The target was translation initiation factor 1A from Methanobacteriales, an archaeal protein that helps start protein synthesis. The binding site spanned several strands, a helix and nearby loops, including the C-terminal tail.

Target sequence: MKKSNNKNNHKNNHNNNQGGENIRVRSPRRGEIPGVVEQILGHGKLKVRCNDKQIRLCRIPGKMKKRIWIREGDVVLVKPWDFQSDEKADVIWRYTRTEANYLERRGFLKI

Starting nanobody (VHH): EVQLVESGGGLVQPGGSLRLSCAASGFTFYAYSMSWVRQAPGKGLEWIGRIGIIGGTYYNPSLKSLVTISRDNSKNTLYLQMNSLRAEDTATYYCARVDYLDSDDDDGLDGLDYWGQGTTVTVSS

A model of the two together, with the target as the first chain:
């Protein structure tokens, strides 16, 4: 099987000695894709611009809706559905601004 | 439809400062990284820098001491502050929207899907 290395390949002045190395951030795993909330659609639905260039209609699972406030411009982690995987996903995590900054600096955001 | 309109260019003396603006419309501005690029007369495109969706800034190392990029998402506006300008900074300056950040993009110019018309900065005595 082929090996895929998820390196942070950030060209622009990535030689930064200080990072958020003390910050524990939920890392994307296989099949999980970060993205930015482009629009709140109501009824637990979001339009999310995802790291793989897809814009997906995403739903917020009911358990998460009761605990988490998601706003336009937030960075979220989504899991595409098995069918219509380019078009539909579930939100599985919402990053704080500090966590999103970490993802951006480490090159996990490709958008 | 996507529109990017640069403004603020003009004639400035060496050592001077200038702030360029880029007014964005037709898309969800806060959801996109944005770049500045310039082209000096008779030369190719030179990437200046980028500001990410979270606000992190990344600069061409040769220009880092000269420029600061910022954005105001409430005004759909991207800014480029330039200081200590030199004659070689004479160029047309473009803002551009980042569609995708390619890890193999050594010069910062890949993945720019929409560009403004440009604003011209002339640094001359």
């Amino acid at each position: 099987m082929k090996k895929s290395n998820n390196k942070n390949n950030h060209k622009n002045n990535h030689n930064n000695n200080q990072g958020g190395e003390n910050i524990r951030v939920r890392s994307p795993r296989r099949g999980e894709i970060p993205g930015v909330v482009e629009q709140i659609l109501g009824h637990g639905k979001l339009k999310v611009r995802c790291n793989d260039k897809q814009i997906r209609l995403c739903r917020i699972p009911g358990k998460m809706k009761k605990r988490i406030w998601i706003r336009e411009g937030d960075v979220v982690l989504v899991k595409p559905w098995d069918f219509q995987s380019d078009e539909k996903a579930d939100v599985i995590w919402r990053y704080t601004r500090t966590e999103a900054n970490y993802l951006e600096r480490r090159g996990f955001l490709k958008i | 439809e996507v529109q990017l309109v640069e403004s603020g260019g003009g004639l400035v003396q060496p050592g001077g400062s200038l702030r360029l603006s880029c007014a964005a419309s037709g898309f969800t501005f806060y959801a996109y990284s944005m770049s500045w690029v310039r082209q000096a007369p008779g030369k190719g495109l030179e990437w200046i820098g980028r500001i990410g969706i979270i606000g992190g800034t990344y600069y061409n190392p040769s220009l880092k001491s000269l420029v600061t990029i910022s954005r105001d998402n409430s005004k759909n506006t991207l800014y480029l502050q330039m200081n200590s300008l030199r004659a070689e900074d004479t160029a047309t300056y473009y803002c551009a929207r980042v569609d995708y950040l390619d890890s193999d993009d050594d010069d910062g110019l890949d993945g720019l899907d929409y560009w403004g018309q440009g604003t011209t900065v002339t640094v001359s005595s």

All structures and binding effects described here came from computation rather than measurement. Residues are numbered sequentially along each chain, not by an antibody scheme.

In the starting design, CDR1 lay against target Val36, Glu38, Arg49, Glu72 and Gly73. CDR2 met the target helix around Glu104, while CDR3 reached target Arg49, Lys53 and Lys110. Each candidate was made from the best design so far and compared with it.

The first candidate, p.Ala31Phe + p.Ile54Tyr, scored far below the starting design. Ala31 in CDR1 had rested on target Val36, and Ile54 in CDR2 had fitted against target Val75, Ala100, Asn101 and Glu104. The variant could not be placed reliably on the target. Crowding by the larger rings was plausible, but neither edit could be singled out.

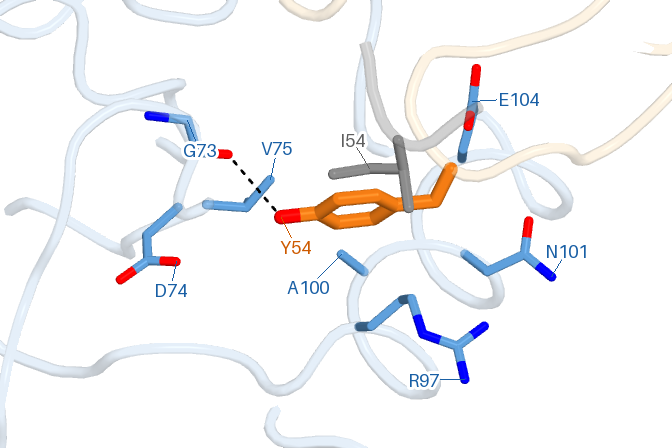
The p.Ile54Tyr edit near target Val75, Arg97, Ala100, Asn101 and Glu104, with the old side chain gray, the new one orange and target residues blue. The close-ups each come from a single predicted structure, whose polar contacts are dashed; the description keeps to bonds found in a majority of the models.

With p.Ile54Leu + p.Asp106Pro, the prediction was about level, and the starting design was retained. Leu54 covered the same target patch as isoleucine, as suited a similar aliphatic side chain, but lacked its backbone hydrogen bonds to target Arg97 and Glu104. Position 106 in CDR3 had no consistent target contact in either form.

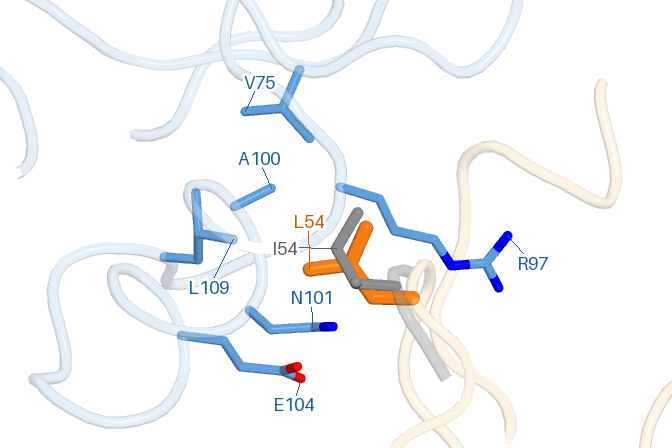
The p.Ile54Leu edit among target Val75, Arg97, Ala100, Asn101 and Glu104.

The CDR2 edit p.Gly56Ser was expected to enhance affinity and was carried forward. Glycine had bonded to target Glu104 through its backbone alone. Serine kept that bond, added a side-chain hydrogen bond and nestled against the glutamate. A small hydroxyl group is a natural partner for a carboxylate, which probably explained the gain.

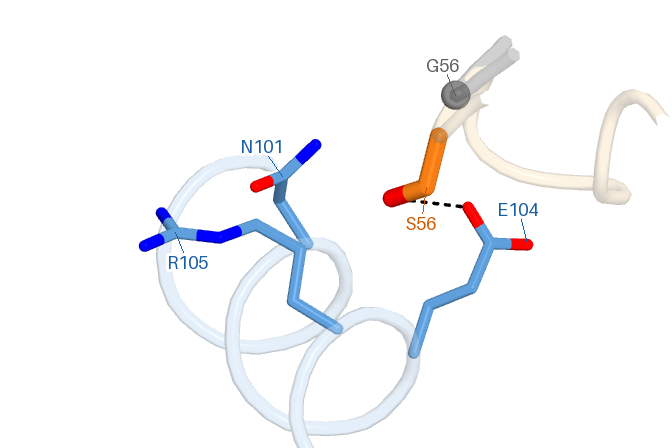
The p.Gly56Ser edit beside target Asn101, Glu104 and Arg105.

In the same loop, p.Gly52Asn came out behind in the prediction. Where glycine had only grazed target Glu104, asparagine hydrogen-bonded to it and touched target Ile111, and binder Arg50 gained a salt bridge to the glutamate. However, binder Ile53 lost its backbone bond to that glutamate, and binder Ser33 lost its bond to target Ile111. The new contacts apparently did not compensate for those displaced.

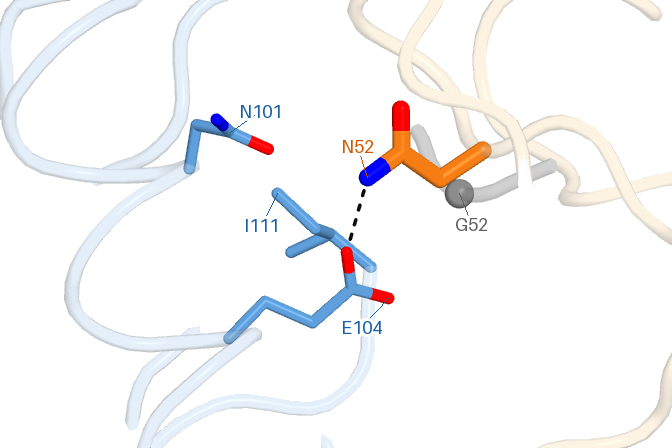
The p.Gly52Asn edit with target Asn101, Glu104 and Ile111.

The candidate p.Ile54Lys + p.Ser56Gln was expected to be a much weaker binder. Both original CDR2 residues had lain against target Glu104, and the variant yielded no dependable binding geometry. Lysine may have brought charge into a partly nonpolar patch, or glutamine may have been too long to replace serine; the two effects were not separated.

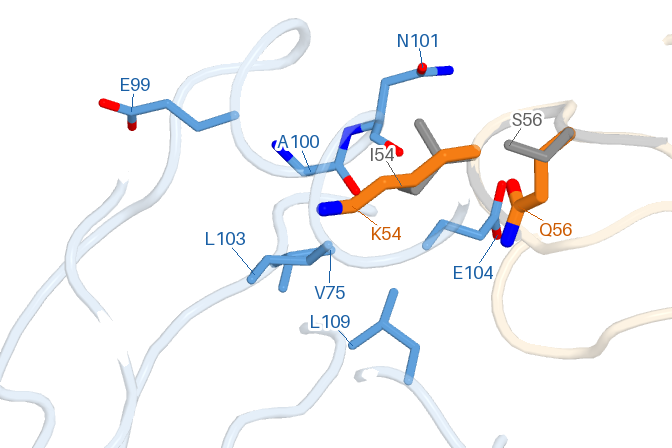
The p.Ile54Lys + p.Ser56Gln variant laid onto the earlier design's pose, near target Val75, Ala100, Asn101 and Glu104.

Next, p.Tyr30Arg + p.Asp99Leu scored above the best design so far and replaced it. In CDR1, Arg30 stayed against target Glu72 and Gly73 but gave up tyrosine's hydrogen bonds, while binder Thr28 and Tyr32 gained bonds to target Glu38. In CDR3, Leu99 kept the backbone bond to target Arg49 and lost aspartate's salt bridge to target Lys53. A positive charge may have suited the acidic surface facing CDR1, although neither edit was tested alone.

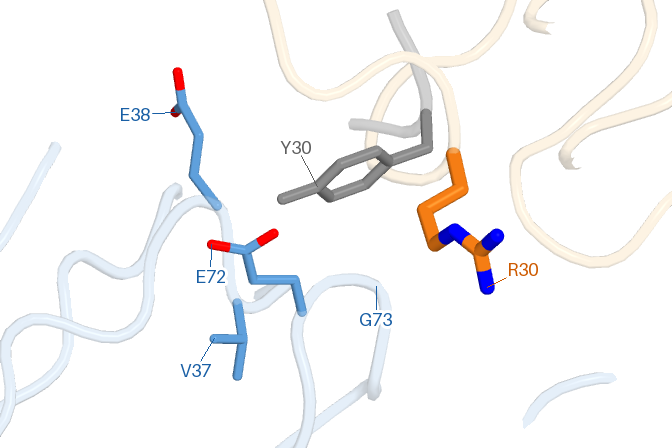
The p.Tyr30Arg edit facing target Val37, Glu38, Glu72 and Gly73.

The pair p.Gly55Arg + p.Leu99Phe was inferior by the score. Gly55 in CDR2 had offered a backbone hydrogen bond to target Glu104, whereas arginine placed a positive charge near target Arg97. Phe99 in CDR3 kept the backbone bond to target Arg49 and added packing there, and the binder shifted on the target. Charge repulsion was a plausible, though unproven, cause.

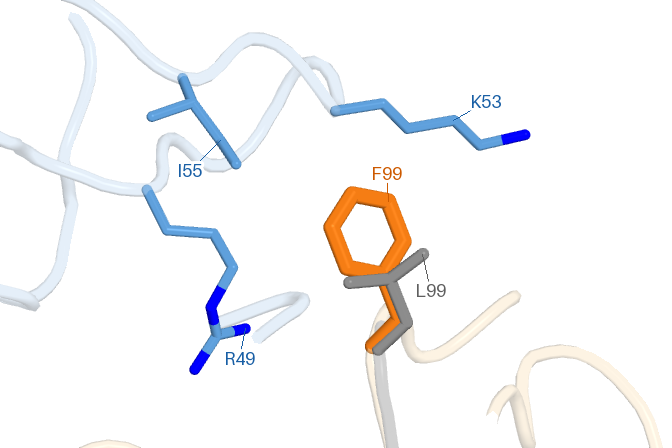
The p.Leu99Phe edit near target Arg49, Lys53 and Ile55.

On its own, p.Asp106Pro came out ahead in the prediction and was kept. Neither residue at this CDR3 position made lasting contact with the target, so the contacts did not explain the result. Proline might have restrained the loop, though its earlier pairing with p.Ile54Leu had brought no net gain.

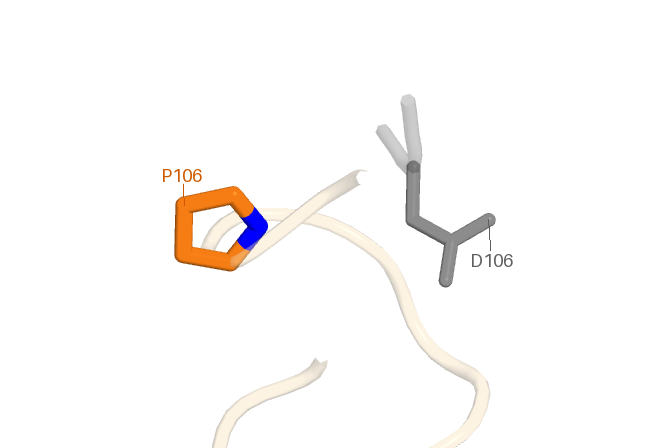
The p.Asp106Pro edit, with the old binder laid onto the new pose and no target residue close enough to draw.

Combining p.Gly52Asn + p.Tyr58Glu was expected to reduce affinity sharply. Tyr58 in CDR2 had hydrogen-bonded to the backbone of target Glu104; its replacement made no stable contact, and binder Asn52 only brushed the target. The backbones of binder Ile53, Ile54 and Gly55 all lost their bonds to target Glu104, suggesting that much of the loop's grip had loosened.

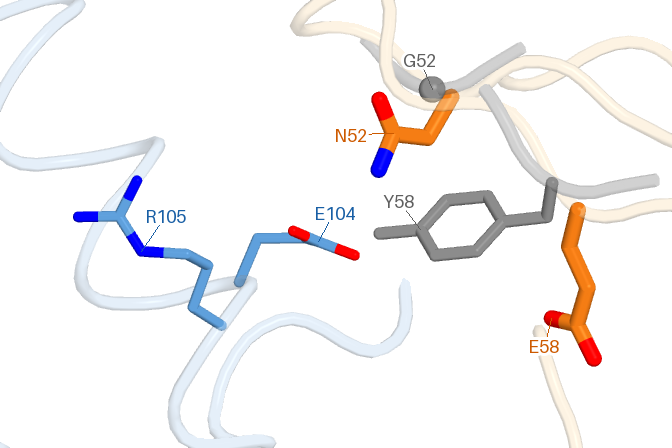
The p.Gly52Asn + p.Tyr58Glu edits beside target Glu104 and Arg105.

The candidate p.Gly52Val + p.Tyr100Phe scored below the best design so far. Val52 in CDR2 pressed against target Glu104, and binder Tyr58 gained contacts there, but binder residues 53 to 55 again lost their backbone bonds to it. In CDR3, Phe100 lacked tyrosine's hydrogen bond to the backbone of target Lys53. Either loss could have contributed.

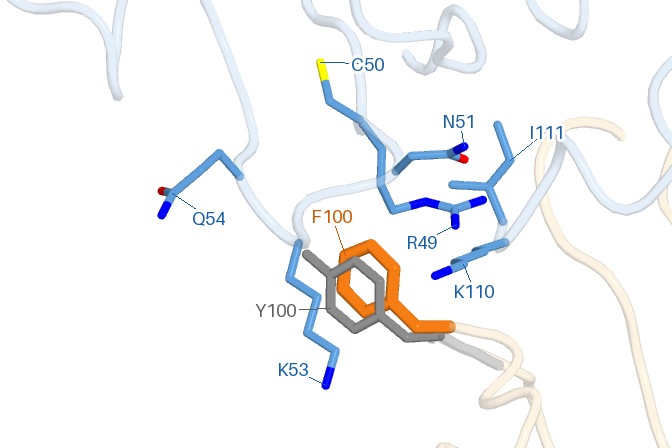
The p.Tyr100Phe edit among target Arg49, Lys53, Lys110 and Ile111.

A weaker binder was expected from p.Leu101Tyr. Leu101 in CDR3 had lain against target Lys110, with a hydrogen bond between their backbones. Tyrosine preserved this, bonded to the backbone of target Leu109, and spread onto target Leu109 and Ile111. These richer contacts gave no explanation for the decline.

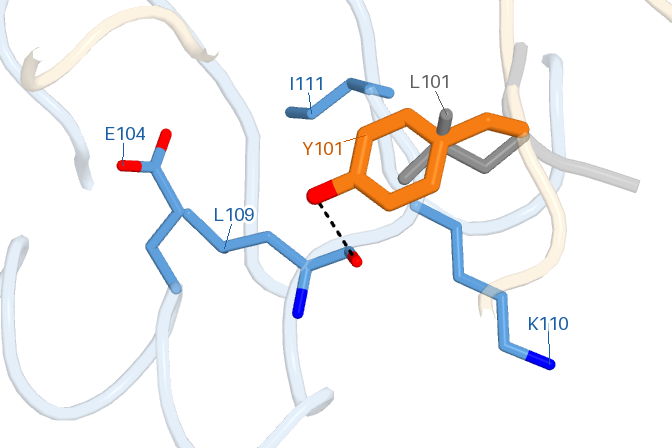
The p.Leu101Tyr edit with target Glu104, Leu109, Lys110 and Ile111.

The edit p.Ile53Val left the score essentially unchanged and was not adopted. The shorter CDR2 side chain still touched target Val36, and its backbone still bonded to target Glu104. Contact with target Ile111 disappeared while binder Ile54 regained contact with target Val75, perhaps an even exchange.

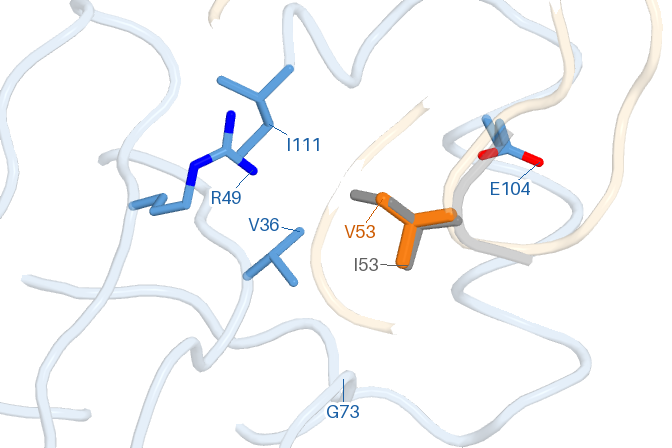
The p.Ile53Val edit near target Val36, Glu104 and Ile111.

Tested alone, p.Tyr100Phe came out behind in the prediction. The CDR3 ring remained against target Lys53 and Ile111 and also reached target Arg49. Without the hydroxyl, however, it could not hydrogen-bond to the backbone of target Lys53, which suggested that this bond was worth more than the added packing.

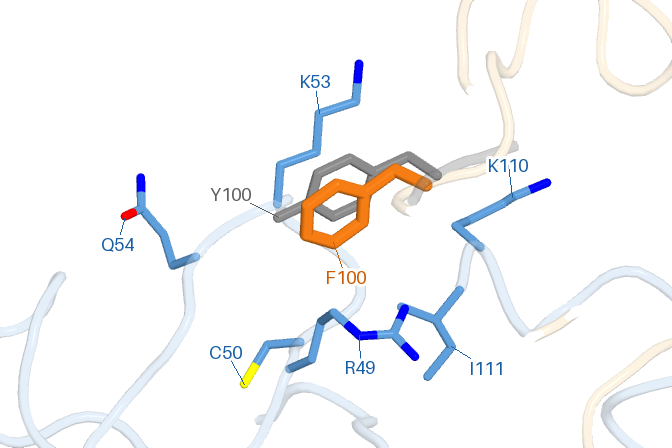
The p.Tyr100Phe edit beside target Arg49, Cys50, Lys53 and Ile111.

At the same position, p.Tyr100Asn was inferior by the score. Asparagine still touched target Lys53 but lost both the bond to its backbone and the contact with target Ile111. A polar group seemed insufficient without the reach and surface of the aromatic ring.

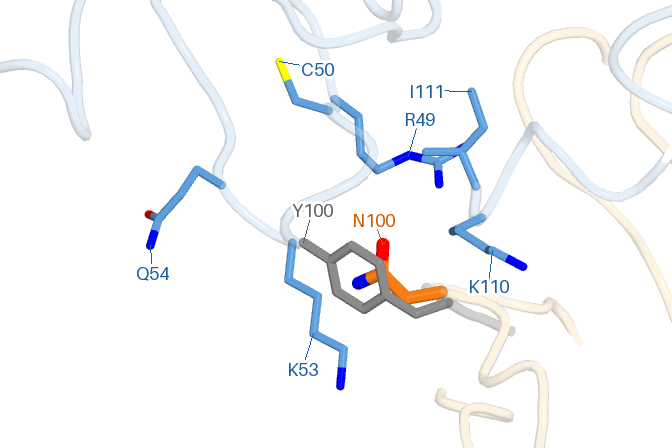
The p.Tyr100Asn edit beside target Arg49, Cys50, Lys53 and Ile111.

For p.Thr28Gly + p.Ser56Pro, the expected reduction in affinity was large. Thr28 in CDR1 had bonded to the backbone of target Glu38 and touched target Glu72, whereas glycine hardly reached the surface. Pro56 in CDR2 rested on target Glu104 and Arg105 but, having neither a hydroxyl nor a backbone NH, could not reproduce serine's hydrogen bonds. Binder Ser33 also lost its bond to target Ile111, so both loops probably suffered.

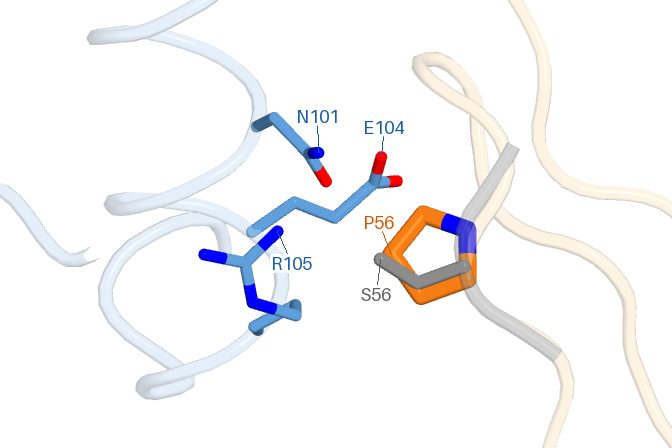
The p.Ser56Pro edit with target Asn101, Glu104 and Arg105.

The candidate p.Tyr58Asn + p.Leu101Tyr was superior by the score, and both edits were carried forward. Asn58 in CDR2 gave up tyrosine's bond to the backbone of target Glu104 and found no regular partner. Tyr101 in CDR3 bonded to the backbones of target Leu109 and Lys110 and lay against target Lys110 and Ile111. Because p.Leu101Tyr alone had fallen behind, the difference pointed to p.Tyr58Asn, at least in this pairing, though the contacts did not show why.

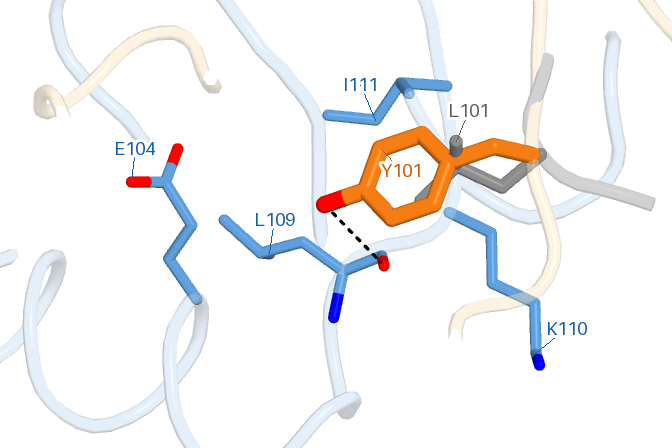
The p.Leu101Tyr edit alongside target Leu109, Lys110 and Ile111.

With p.Ser56Leu + p.Tyr100Trp, the design came out far behind in the prediction. Leu56 in CDR2 touched target Glu104 and Arg105 but lost serine's hydrogen bonds to target Asn101 and Glu104. Binder Ile54 and Gly55 also lost their backbone bonds to that glutamate. Trp100 in CDR3 leaned on target Lys53 as tyrosine had, making CDR2 the likelier, though untested, source of the drop.

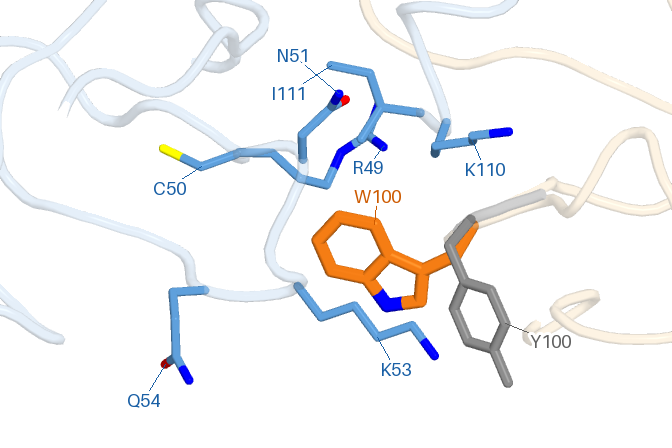
The p.Tyr100Trp edit among target Arg49, Lys53, Lys110 and Ile111.

The CDR3 edit p.Ser103Asp was expected to reduce affinity. Serine had only skimmed target Gly107, whereas aspartate formed a salt bridge with target Lys110, and binder Ile54 picked up contact with target Val75. These gains did not account for the outcome. One possibility was that another negative charge was costly in an already acidic loop.

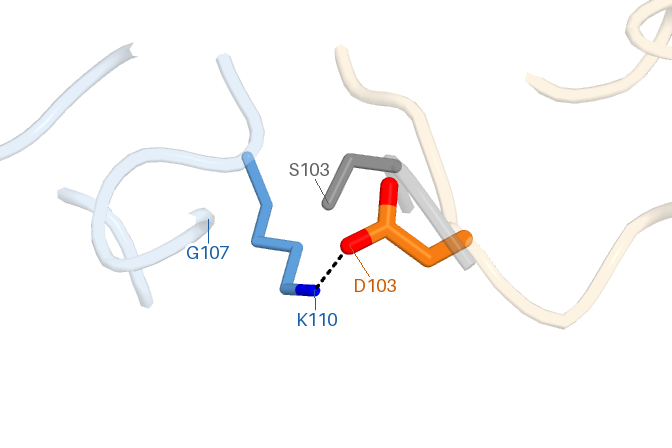
The p.Ser103Asp edit near target Gly107 and Lys110.

The pair p.Ile53Phe + p.Leu99Tyr scored below the best design so far. Phe53 in CDR2 extended its packing to target Val75 and Leu109, but Tyr99 in CDR3 lost the backbone bond to target Arg49. Binder Asp102 and Asp104 gained contacts with target Lys110, while binder Ser56 and Tyr101 lost their bonds to target Asn101 and Leu109, respectively. The lost hydrogen bonds may have outweighed the added contacts.

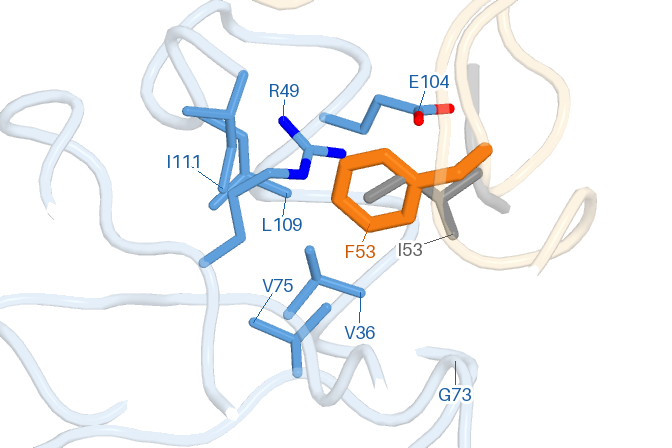
The p.Ile53Phe edit among target Val36, Val75, Leu109 and Ile111.

The best design overall carried p.Tyr30Arg + p.Gly56Ser + p.Tyr58Asn + p.Asp99Leu + p.Leu101Tyr + p.Asp106Pro. It was expected to be a far stronger binder than the starting design, and its interface was modelled with confidence.

Final sequence: EVQLVESGGGLVQPGGSLRLSCAASGFTFRAYSMSWVRQAPGKGLEWIGRIGIIGSTNYNPSLKSLVTISRDNSKNTLYLQMNSLRAEDTATYYCARVLYYDSDDPDGLDGLDYWGQGTTVTVSS

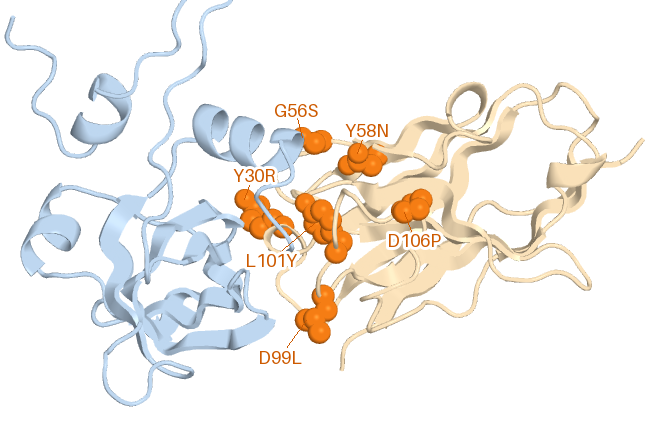
The whole final complex, with the target pale blue, the binder pale orange and side chains that differ from the start as orange spheres.

Above all, the predictions favored a CDR2 that surrounded target Glu104 with hydrogen bonds from the backbone of binder residues 53 to 56 and the hydroxyl of Ser56. This arrangement went with glycine at binder positions 52 and 55 and aliphatic side chains at 53 and 54, where valine and leucine, respectively, appeared tolerable in place of isoleucine.

In CDR1, the favored design held target Glu38 with Thr28 and Tyr32, laid Arg30 over target Glu72 and Gly73, and bonded Ser33 to the target's tail. The backbones of binder Ala31 and Leu99 engaged target Arg49. CDR3 did best with tyrosine at 100 against target Lys53 and proline at 106 away from the interface, while its Tyr101 along the target's tail came out ahead only together with binder Asn58.

The predictions disfavored every candidate that enlarged binder Gly52 or replaced binder Ser56 or Tyr100. They also went against those with tyrosine or lysine at binder position 54, arginine at 55, an aromatic ring at 99 or aspartate at 103, although several of these edits were seen only in pairs. Extra packing or a new salt bridge was no assurance of higher predicted affinity, particularly when existing backbone hydrogen bonds were lost.